Researcher: The target is a bacterial blue (type 1) copper domain-containing protein: MGKLRMLAAAGALVLAACSSTPAPQEVRVEATEFAFGPATIEVTAGLPVTLTLANVGSVEHDLTVQEIPLAERSAAEGPMEGHTMSPEAEQAQLHVAAPAGQPAELTFTPTQPGTYEFACSVPGHKEAGMIGTLVVRP

The starting antibody Fv, numbered sequentially along each chain, is: VH: EVQLVESGGGLVQPGGSLRLSCAASEFTISDYIMSWVRQAPGKGLEWVSVIFINGNTFYADSVKGRFTISRDSSKNTLYLQMNSLRAEDTAVYYCARGNKHATFDYWGQGTLVTVSS VL: DIQMTQPPSPLFASVGDRVTITCRASQSIESALAWYQQKPGKAPKLLIYKASDLESGVPSRFSGSGSETEFTLTISSLQPDDFATYYCQQAYTPPFTFGQGTKVEIK

Predicted structure:
């Protein structure tokens, strides 16, 4: 009677699943004209990440990671001004662009521990030093 | 007060070499984007080269392969090595400090380079 | 390379005039644009950065506007000290190219 209802209680499993949802890891990366700060960010594999790209520069900057194993992702970008996506940004598995002076957010769940390079795709900016490392810990 | 003092300019024959120096005071040169900008007599400004904080360098096409920008943090000095000089390299050469927006907020007084037979 | 184009020199003006100097980029540079003033025998002086931000110590009669490819430096009421050559420079990506300059001369 109660055991059968508990076993058939999809609502209880849904409630347990909702209560077991891990809190997102919150990271903030600031973009200046030719740099990210911090240049190294660390997250834990298997846990959701909310990355905020805070652009304090005079031009739009983005943060791209070409290849990274992900469980799921969604991107939210700040207001855009005449945005043109580079070919590198179009092929990236992680991409978030922030208009000058405005933040943007990216939500993702990395699945494989390792180190992953992130860079700005604006021509010349990676070479000028707009590059960093995303460290995914086990 | 921030100061930039260029030296090493002079008269040189075509095909010759010259090394310009820019001594910086009141700031650490390796903490800033640093550039050389030149101005031929009676002409406008021409950007020549930059060294970024990470040490990476960029050059104008007109000087690429002939000029080398470098810095020595122990002497707080920026350099421009100029090889295979041509008459069109005749100019006043300015050392310029770039702020975080790659705009040049401090300039030296310049040093004149004359390439003539 | 991003080419920066300014109108032909000279631009003739009188003390008290409102002076506008234009600058065009060959591709979008968003707001990564600086303006410099240069007087004969002197190094350039930064006036405006980020297209519209006034450098410390620059008189408020100077202002900048524009974005993307079209930019304007405005002197609201020309003073005797303002007869000089004005350059724009893009700061979007190296090479950090300059315009050819616009000389403001007395009418």
């Amino acid at each position: 009677m109660g055991k059968l209802r508990m076993l058939a209680a999809a609502g209880a499993l849904v409630l347990a699943a909702c209560s077991s949802t891990p809190a997102p890891q919150e990271v903030r990366v600031e973009a200046t004209e030719f740099a990210f700060g911090p240049a190294t960010i660390e997250v834990t594999a298997g846990l959701p990440v909310t990355l905020t790209l805070a652009n304090v520069g005079s031009v739009e900057h983005d943060l791209t990671v070409q290849e990274i194993p992900l469980a799921e992702r969604s991107a939210a970008e700040g207001p855009m001004e005449g945005h043109t996506m580079s070919p590198e940004a179009e092929q990236a598995q992680l991409h978030v662009a922030a208009p000058a002076g405005q933040p943007a957010e990216l939500t993702f769940t990395p699945t494989q521990p390792g180190t992953y390079e992130f860079a700005c795709s604006v021509p010349g900016h990676k070479e000028a030093g707009m590059i960093g490392t995303l460290v995914v810990r086990p | 007060e921030v100061q930039l003092v260029e030296s090493g300019g002079g008269l040189v024959q075509p095909g010759g070499s010259l090394r310009l120096s820019c001594a910086a005071s009141e700031f650490t040169i390796s903490d800033y984007i640093m550039s050389w900008v030149r101005q031929a007599p009676g002409k406008g400004l021409e950007w020549v080269s930059v060294i970024f904080i990470n040490g990476n360098t960029f050059y104008a096409d007109s000087v690429k392969g002939r000029f080398t920008i470098s810095r020595d943090s122990s002497k707080n000095t920026l350099y421009l090595q100029m090889n295979s000089l041509r008459a069109e390299d005749t100019a006043v050469y300015y050392c310029a400090r770039g702020n975080k927006h790659a705009t040049f907020d401090y300039w030296g007084q310049g040093t004149l380079v004359t390439v003539s037979s | 390379d991003i080419q920066m184009t300014q109108p032909p020199s000279p631009l003739f003006a009188s003390v008290g005039d409102r002076v506008t100097i234009t600058c065009r980029a060959s591709q979008s540079i968003e707001s990564a644009l600086a303006w410099y003033q240069q007087k004969p025998g002197k190094a350039p002086k930064l006036l405006i950065y980020k297209a519209s931000d006034l450098e410390s110590g620059v008189p408020s009669r100077f202002s900048g506007s524009g974005s993307e490819t079209e930019f304007t430096l405005t002197i609201s009421s020309l003073q005797p000290d303002d007869f000089a050559t004005y350059y724009c420079q893009q700061a979007y990506t190296p090479p950090f190219t300059f315009g050819q300059g616009t000389k403001v001369e007395i009418k």

Modeller: All structures and outcomes here are computed predictions, untested by experiment.

Researcher: Would heavy F52W, in CDR-H2, hurt the binder's grip?

Modeller: Yes, it is predicted to weaken binding. Both rings rest against target F34 and A128, so the contacts don't explain the loss. Tryptophan may simply be too bulky there.

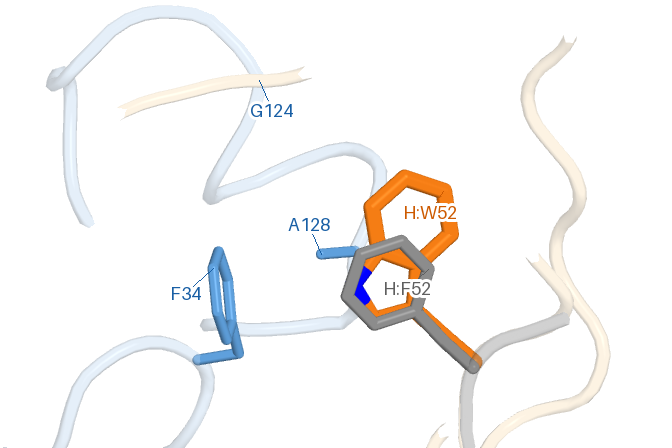
Heavy F52W near target F34 and A128, with the old side chain gray, the new one orange and target residues blue. Only one of the repeated predictions is pictured each time, with dashes for its possible hydrogen bonds; the text counts only contacts that most of the models share.

Researcher: Is heavy N54S, in the same loop, worth keeping?

Modeller: Yes, predicted binding improves. Asparagine only grazes target E127, A128 and G129, whereas serine hydrogen-bonds to the A128 backbone, and heavy N56 now meets A128 too. The shorter side chain probably lets the loop settle closer. S54 joins the baseline.

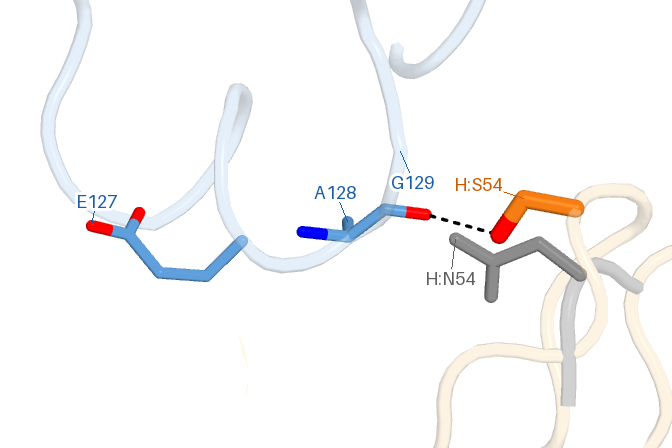
Heavy N54S beside target E127, A128 and G129.

Researcher: How does binding shift with heavy N56D in CDR-H2, light E30D in CDR-L1 and light K50I in CDR-L2?

Modeller: Sharply downward, in the model. Heavy D56 trades a hydrogen bond with the target E127 backbone for one with the G129 backbone, while the light changes preserve their contacts. A negative charge near E127 may be unwelcome, but no single change can be blamed.

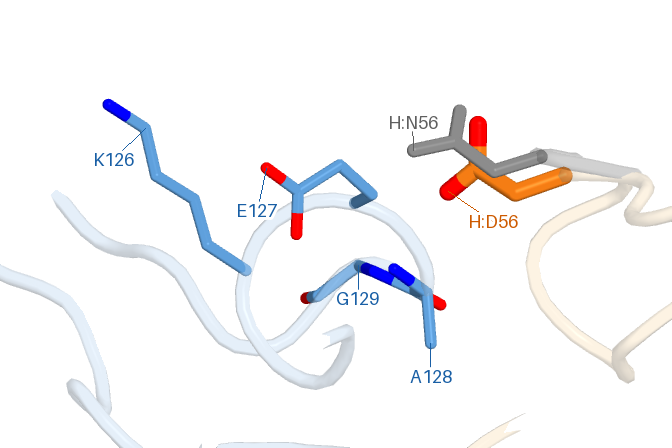
Heavy N56D beside target E127, A128 and G129.

Researcher: Would heavy N56H with light E30I loosen the grip?

Modeller: Yes, the predicted loss is large. Both new residues touch the target, but heavy H56 loses the hydrogen bond to the E127 backbone, and light I30 loses the one to the E60 backbone. Nonspecific contact seems a poor substitute for these bonds.

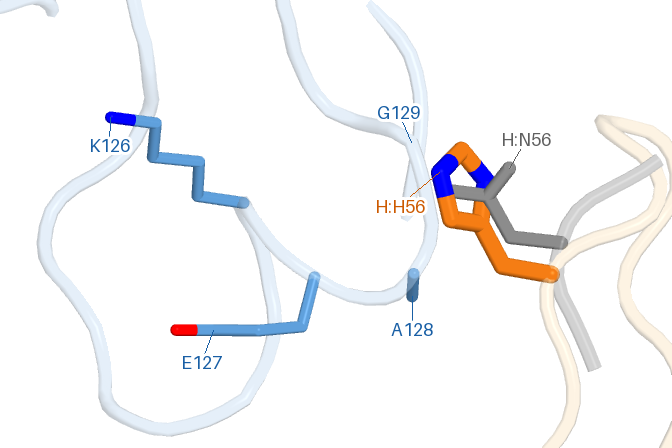
Heavy N56H near target E127 and A128.

Researcher: Would heavy F52N be worth adopting?

Modeller: No, predicted binding falls steeply, and the complex cannot be placed reliably. A small polar amide presumably cannot replace the ring's hydrophobic contact with target F34 and A128.

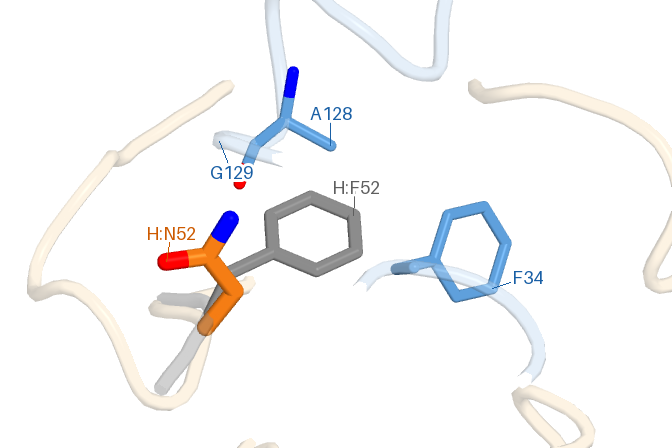
Heavy F52N laid onto the earlier design's pose, near target F34 and A128.

Researcher: Which way does binding move with heavy S54N and N56V, plus light S31L in CDR-L1?

Modeller: Downward, by prediction. The heavy changes give up the hydrogen bonds to the target A128 and E127 backbone, and heavy I33 leaves target F34. Light L31 lies against target S58 and bonds to it backbone to backbone, where serine only brushed it, but the losses apparently outweigh that.

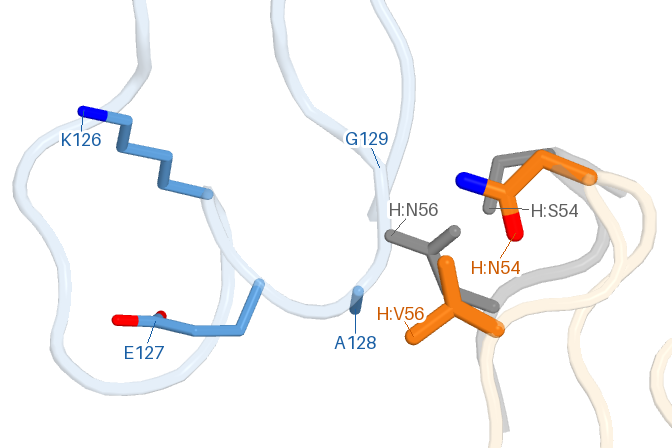
Heavy N56V and S54N beside target E127, A128 and G129.

Researcher: Would heavy S54A and N56P with light E30R hurt?

Modeller: Yes, modelled binding is much weaker. Alanine and proline lack polar side chains, and the bonds to target A128 and E127 disappear. Light R30 forms a salt bridge with target E60 but loses the bond to its backbone and the V59 contact. The charge pairing does not rescue this combination.

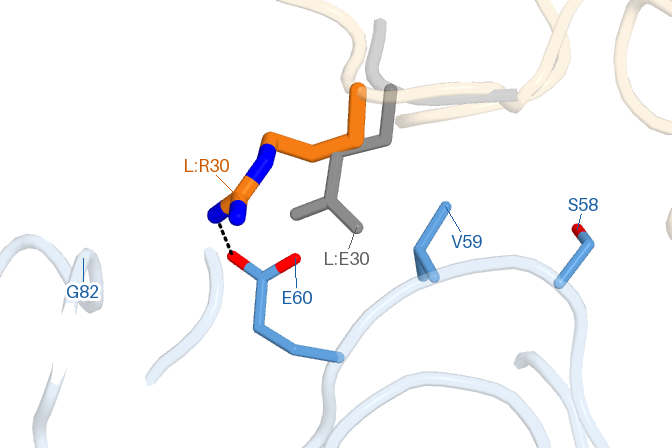
Light E30R near target V59 and E60.

Researcher: Is light E30S alone worth keeping?

Modeller: No, predicted binding declines. Serine still touches target V59 but seems too short to bond with the E60 backbone. Light S31 gains a backbone hydrogen bond with target S58, apparently without making up the difference.

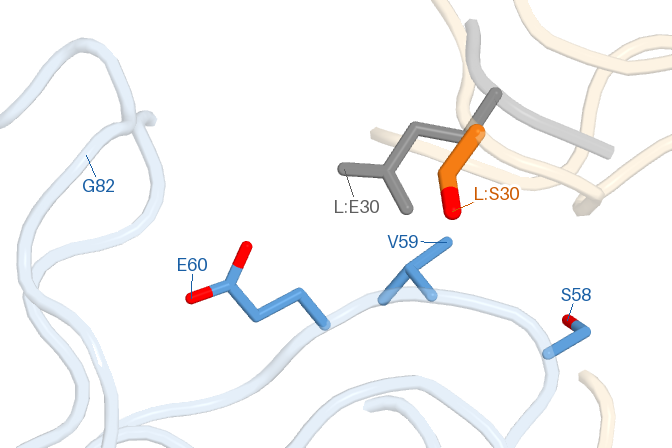
Light E30S near target S58, V59 and E60.

Researcher: How does binding respond to heavy I33L in CDR-H1, light K50R, and light T93V in CDR-L3?

Modeller: It is expected to drop. Heavy L33 eases away from target F34, and light V93 lacks the hydroxyl that bonded to the target P123 backbone. Those losses may outweigh new hydrogen bonds from light R50 to the target G57 backbone, and from CDR-H3 to target E33 and S58.

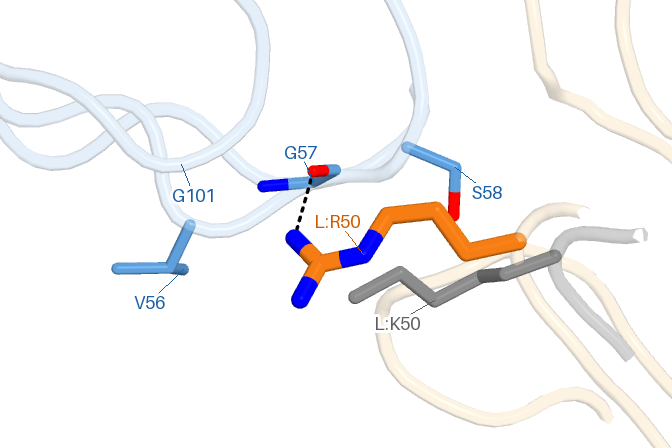
Light K50R near target G57 and S58.

Researcher: Would light P94S, in CDR-L3, hurt the grip?

Modeller: Yes, predicted binding weakens, although heavy K100 gains a backbone bond with target E33. Proline only skims target F34, and serine makes no lasting contact. So small a contact explains little; proline's rigidity may help shape the loop.

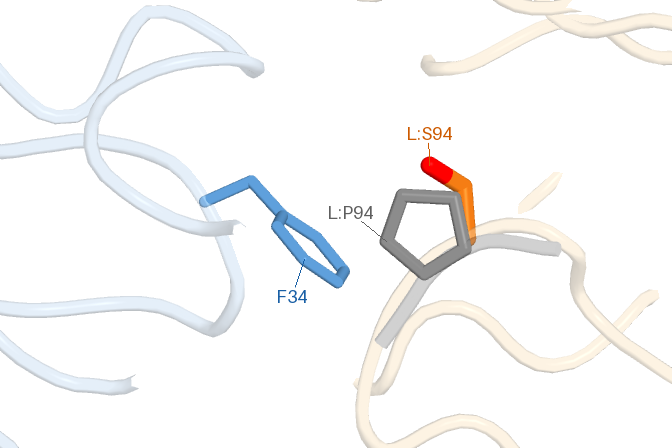
Light P94S near target F34.

Researcher: Should we keep heavy K100I in CDR-H3, light S31L, and light Y92M in CDR-L3?

Modeller: Yes, predicted binding improves, and all three enter the baseline. Heavy I100 bonds backbone to backbone with target E33, which lysine hardly met. Light L31 again bonds and nestles against target S58, and heavy H101 also bonds to S58. Light M92 keeps tyrosine's contact with target V59 and its backbone bond to H125, but releases V122, while heavy I33 leaves target F34. The added hydrogen bonds plausibly help, though the credit cannot be divided.

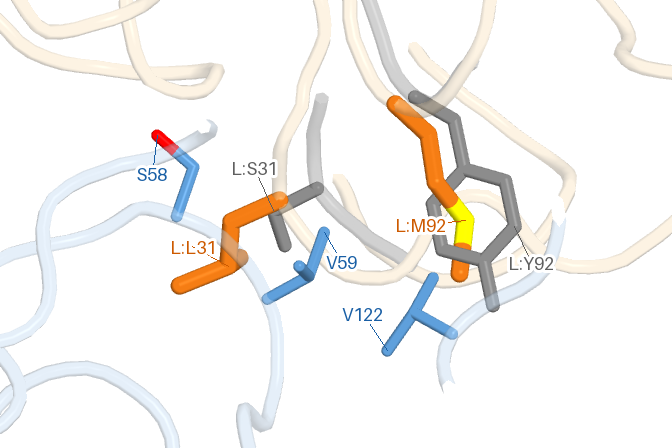
Light Y92M and S31L near target S58, V59 and V122.

Researcher: How does light M92F shift binding?

Modeller: Downward, in the prediction. The ring regains target V122 and keeps the V59 and H125 contacts, and light P94 meets target F34. However, heavy H101 loses its hydrogen bond to target E33. Flexible methionine may fit more easily, but the contacts give no clear explanation.

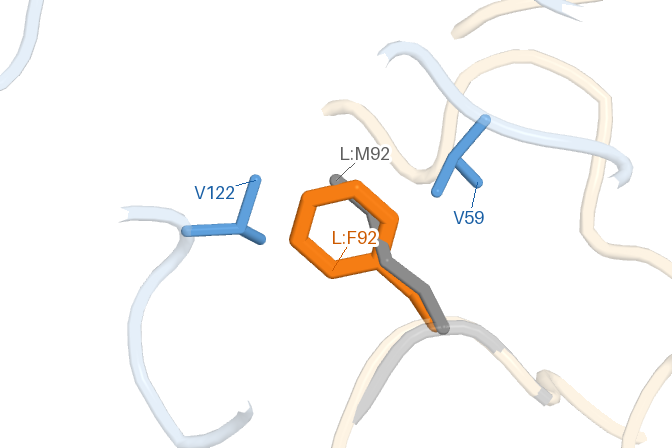
Light M92F beside target V59 and V122.

Researcher: Would heavy F52V and F58Y in CDR-H2, with light A32Q in CDR-L1, weaken the hold?

Modeller: Yes, greatly in the model, which finds no dependable binding arrangement. In the baseline, heavy F58 rests on target E127 and A128, and light A32 grazes target S58 and V59. Any of the changes could contribute, but losing the heavy F52 ring is a likely cause, given F52N.

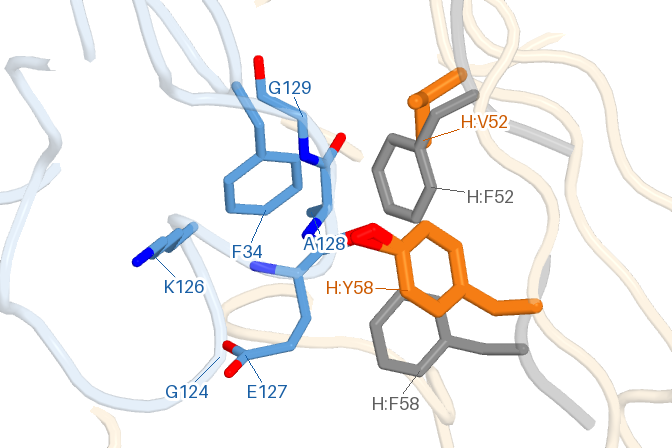
Heavy F58Y and F52V near target F34, E127 and A128.

Researcher: Is heavy G98A, in CDR-H3, worth adopting with light T93V?

Modeller: No, computed binding declines. Heavy position 98 has no steady target contact either way. Valine again forfeits the bond to the target P123 backbone, and heavy H101 loses its bond to target E33, although heavy I33 and A102 gain contacts. Light T93's hydroxyl probably matters, but it is never changed alone.

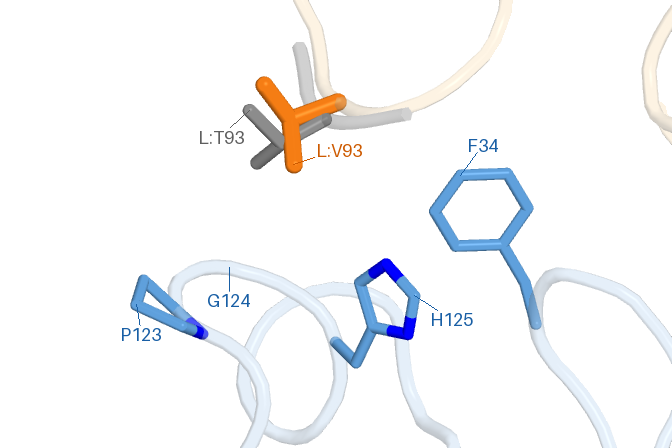
Light T93V near target F34, P123 and H125.

Researcher: What happens to binding with heavy F52L?

Modeller: It is predicted to fall sharply. Leucine still reaches target F34 and A128, but the surroundings rearrange: heavy A102 moves from target F34 to E33, heavy H101 loses its E33 bond, and light L31 loosens against target S58. With tryptophan and asparagine also faring worse, the site seems to want a flat ring of phenylalanine's size.

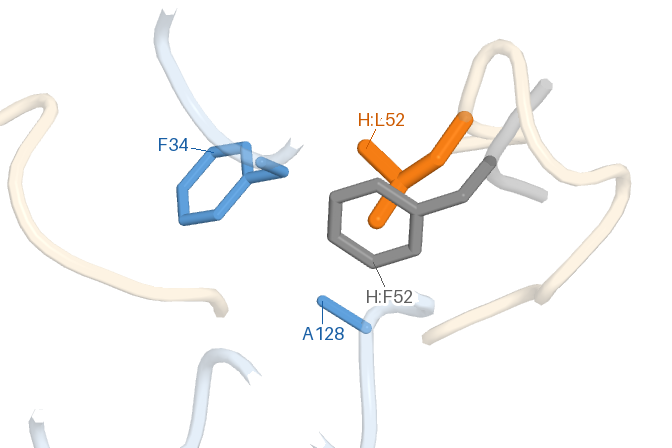
Heavy F52L beside target F34 and A128.

Researcher: Would light E30Q with light F96L, in CDR-L3, hurt the grip?

Modeller: No, it is predicted to improve, so both changes are kept. Glutamine retains the target V59 contact and the E60 backbone bond while removing a negative charge beside E60, which may ease repulsion. Leucine still meets target F34. Heavy S54, H101 and A102 gain contact with target G129, G57 and E33 respectively, though H101 loses its E33 bond. Either change could be responsible.

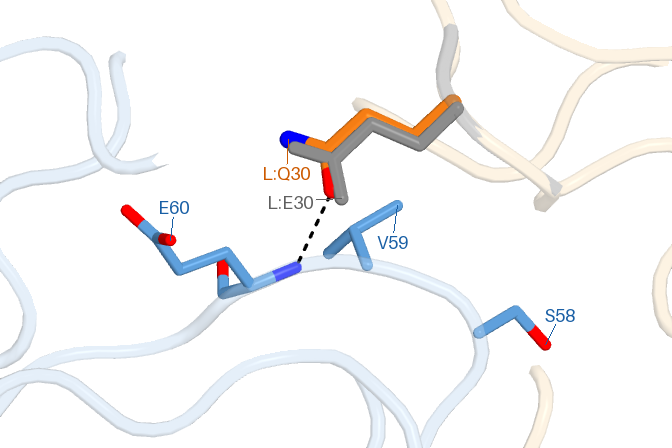
Light E30Q near target S58, V59 and E60.

Researcher: Which design is best overall?

Modeller: This baseline, with heavy N54S and K100I and light E30Q, S31L, Y92M and F96L. It has a confidently modelled interface and far better predicted binding than the start: VH: EVQLVESGGGLVQPGGSLRLSCAASEFTISDYIMSWVRQAPGKGLEWVSVIFISGNTFYADSVKGRFTISRDSSKNTLYLQMNSLRAEDTAVYYCARGNIHATFDYWGQGTLVTVSS VL: DIQMTQPPSPLFASVGDRVTITCRASQSIQLALAWYQQKPGKAPKLLIYKASDLESGVPSRFSGSGSETEFTLTISSLQPDDFATYYCQQAMTPPLTFGQGTKVEIK

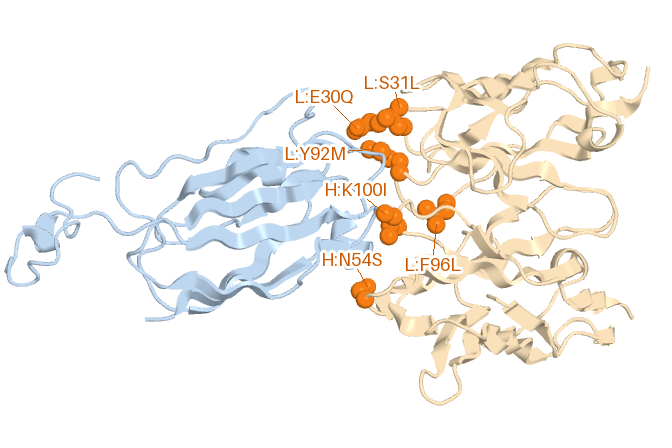
The final complex, with the target pale blue, the binder pale orange and the side chains that differ from the start as orange spheres.

Researcher: What does this target want from a binder?

Modeller: The predictions favor a hydrophobic cradle for target F34, made of heavy F52 and A102 and light P94 and L96, with heavy F58 covering target E127 and A128. Phenylalanine at heavy 52 is the clearest preference.

Around that, they favor neutral polar side chains that reach the target's backbone: heavy S54 to A128, heavy N56 to E127, light Q30 to E60 and light T93 to P123. Heavy I100, light L31 and light M92 add bonds through their own backbones and lay nonpolar side chains on target T32, S58 and V59. The evidence for several of these comes only from combined changes.

The predictions argue against replacing heavy F52 or light P94, shortening light 30 to serine, putting phenylalanine at light 92, or trading bonds to the target's backbone for mere contact.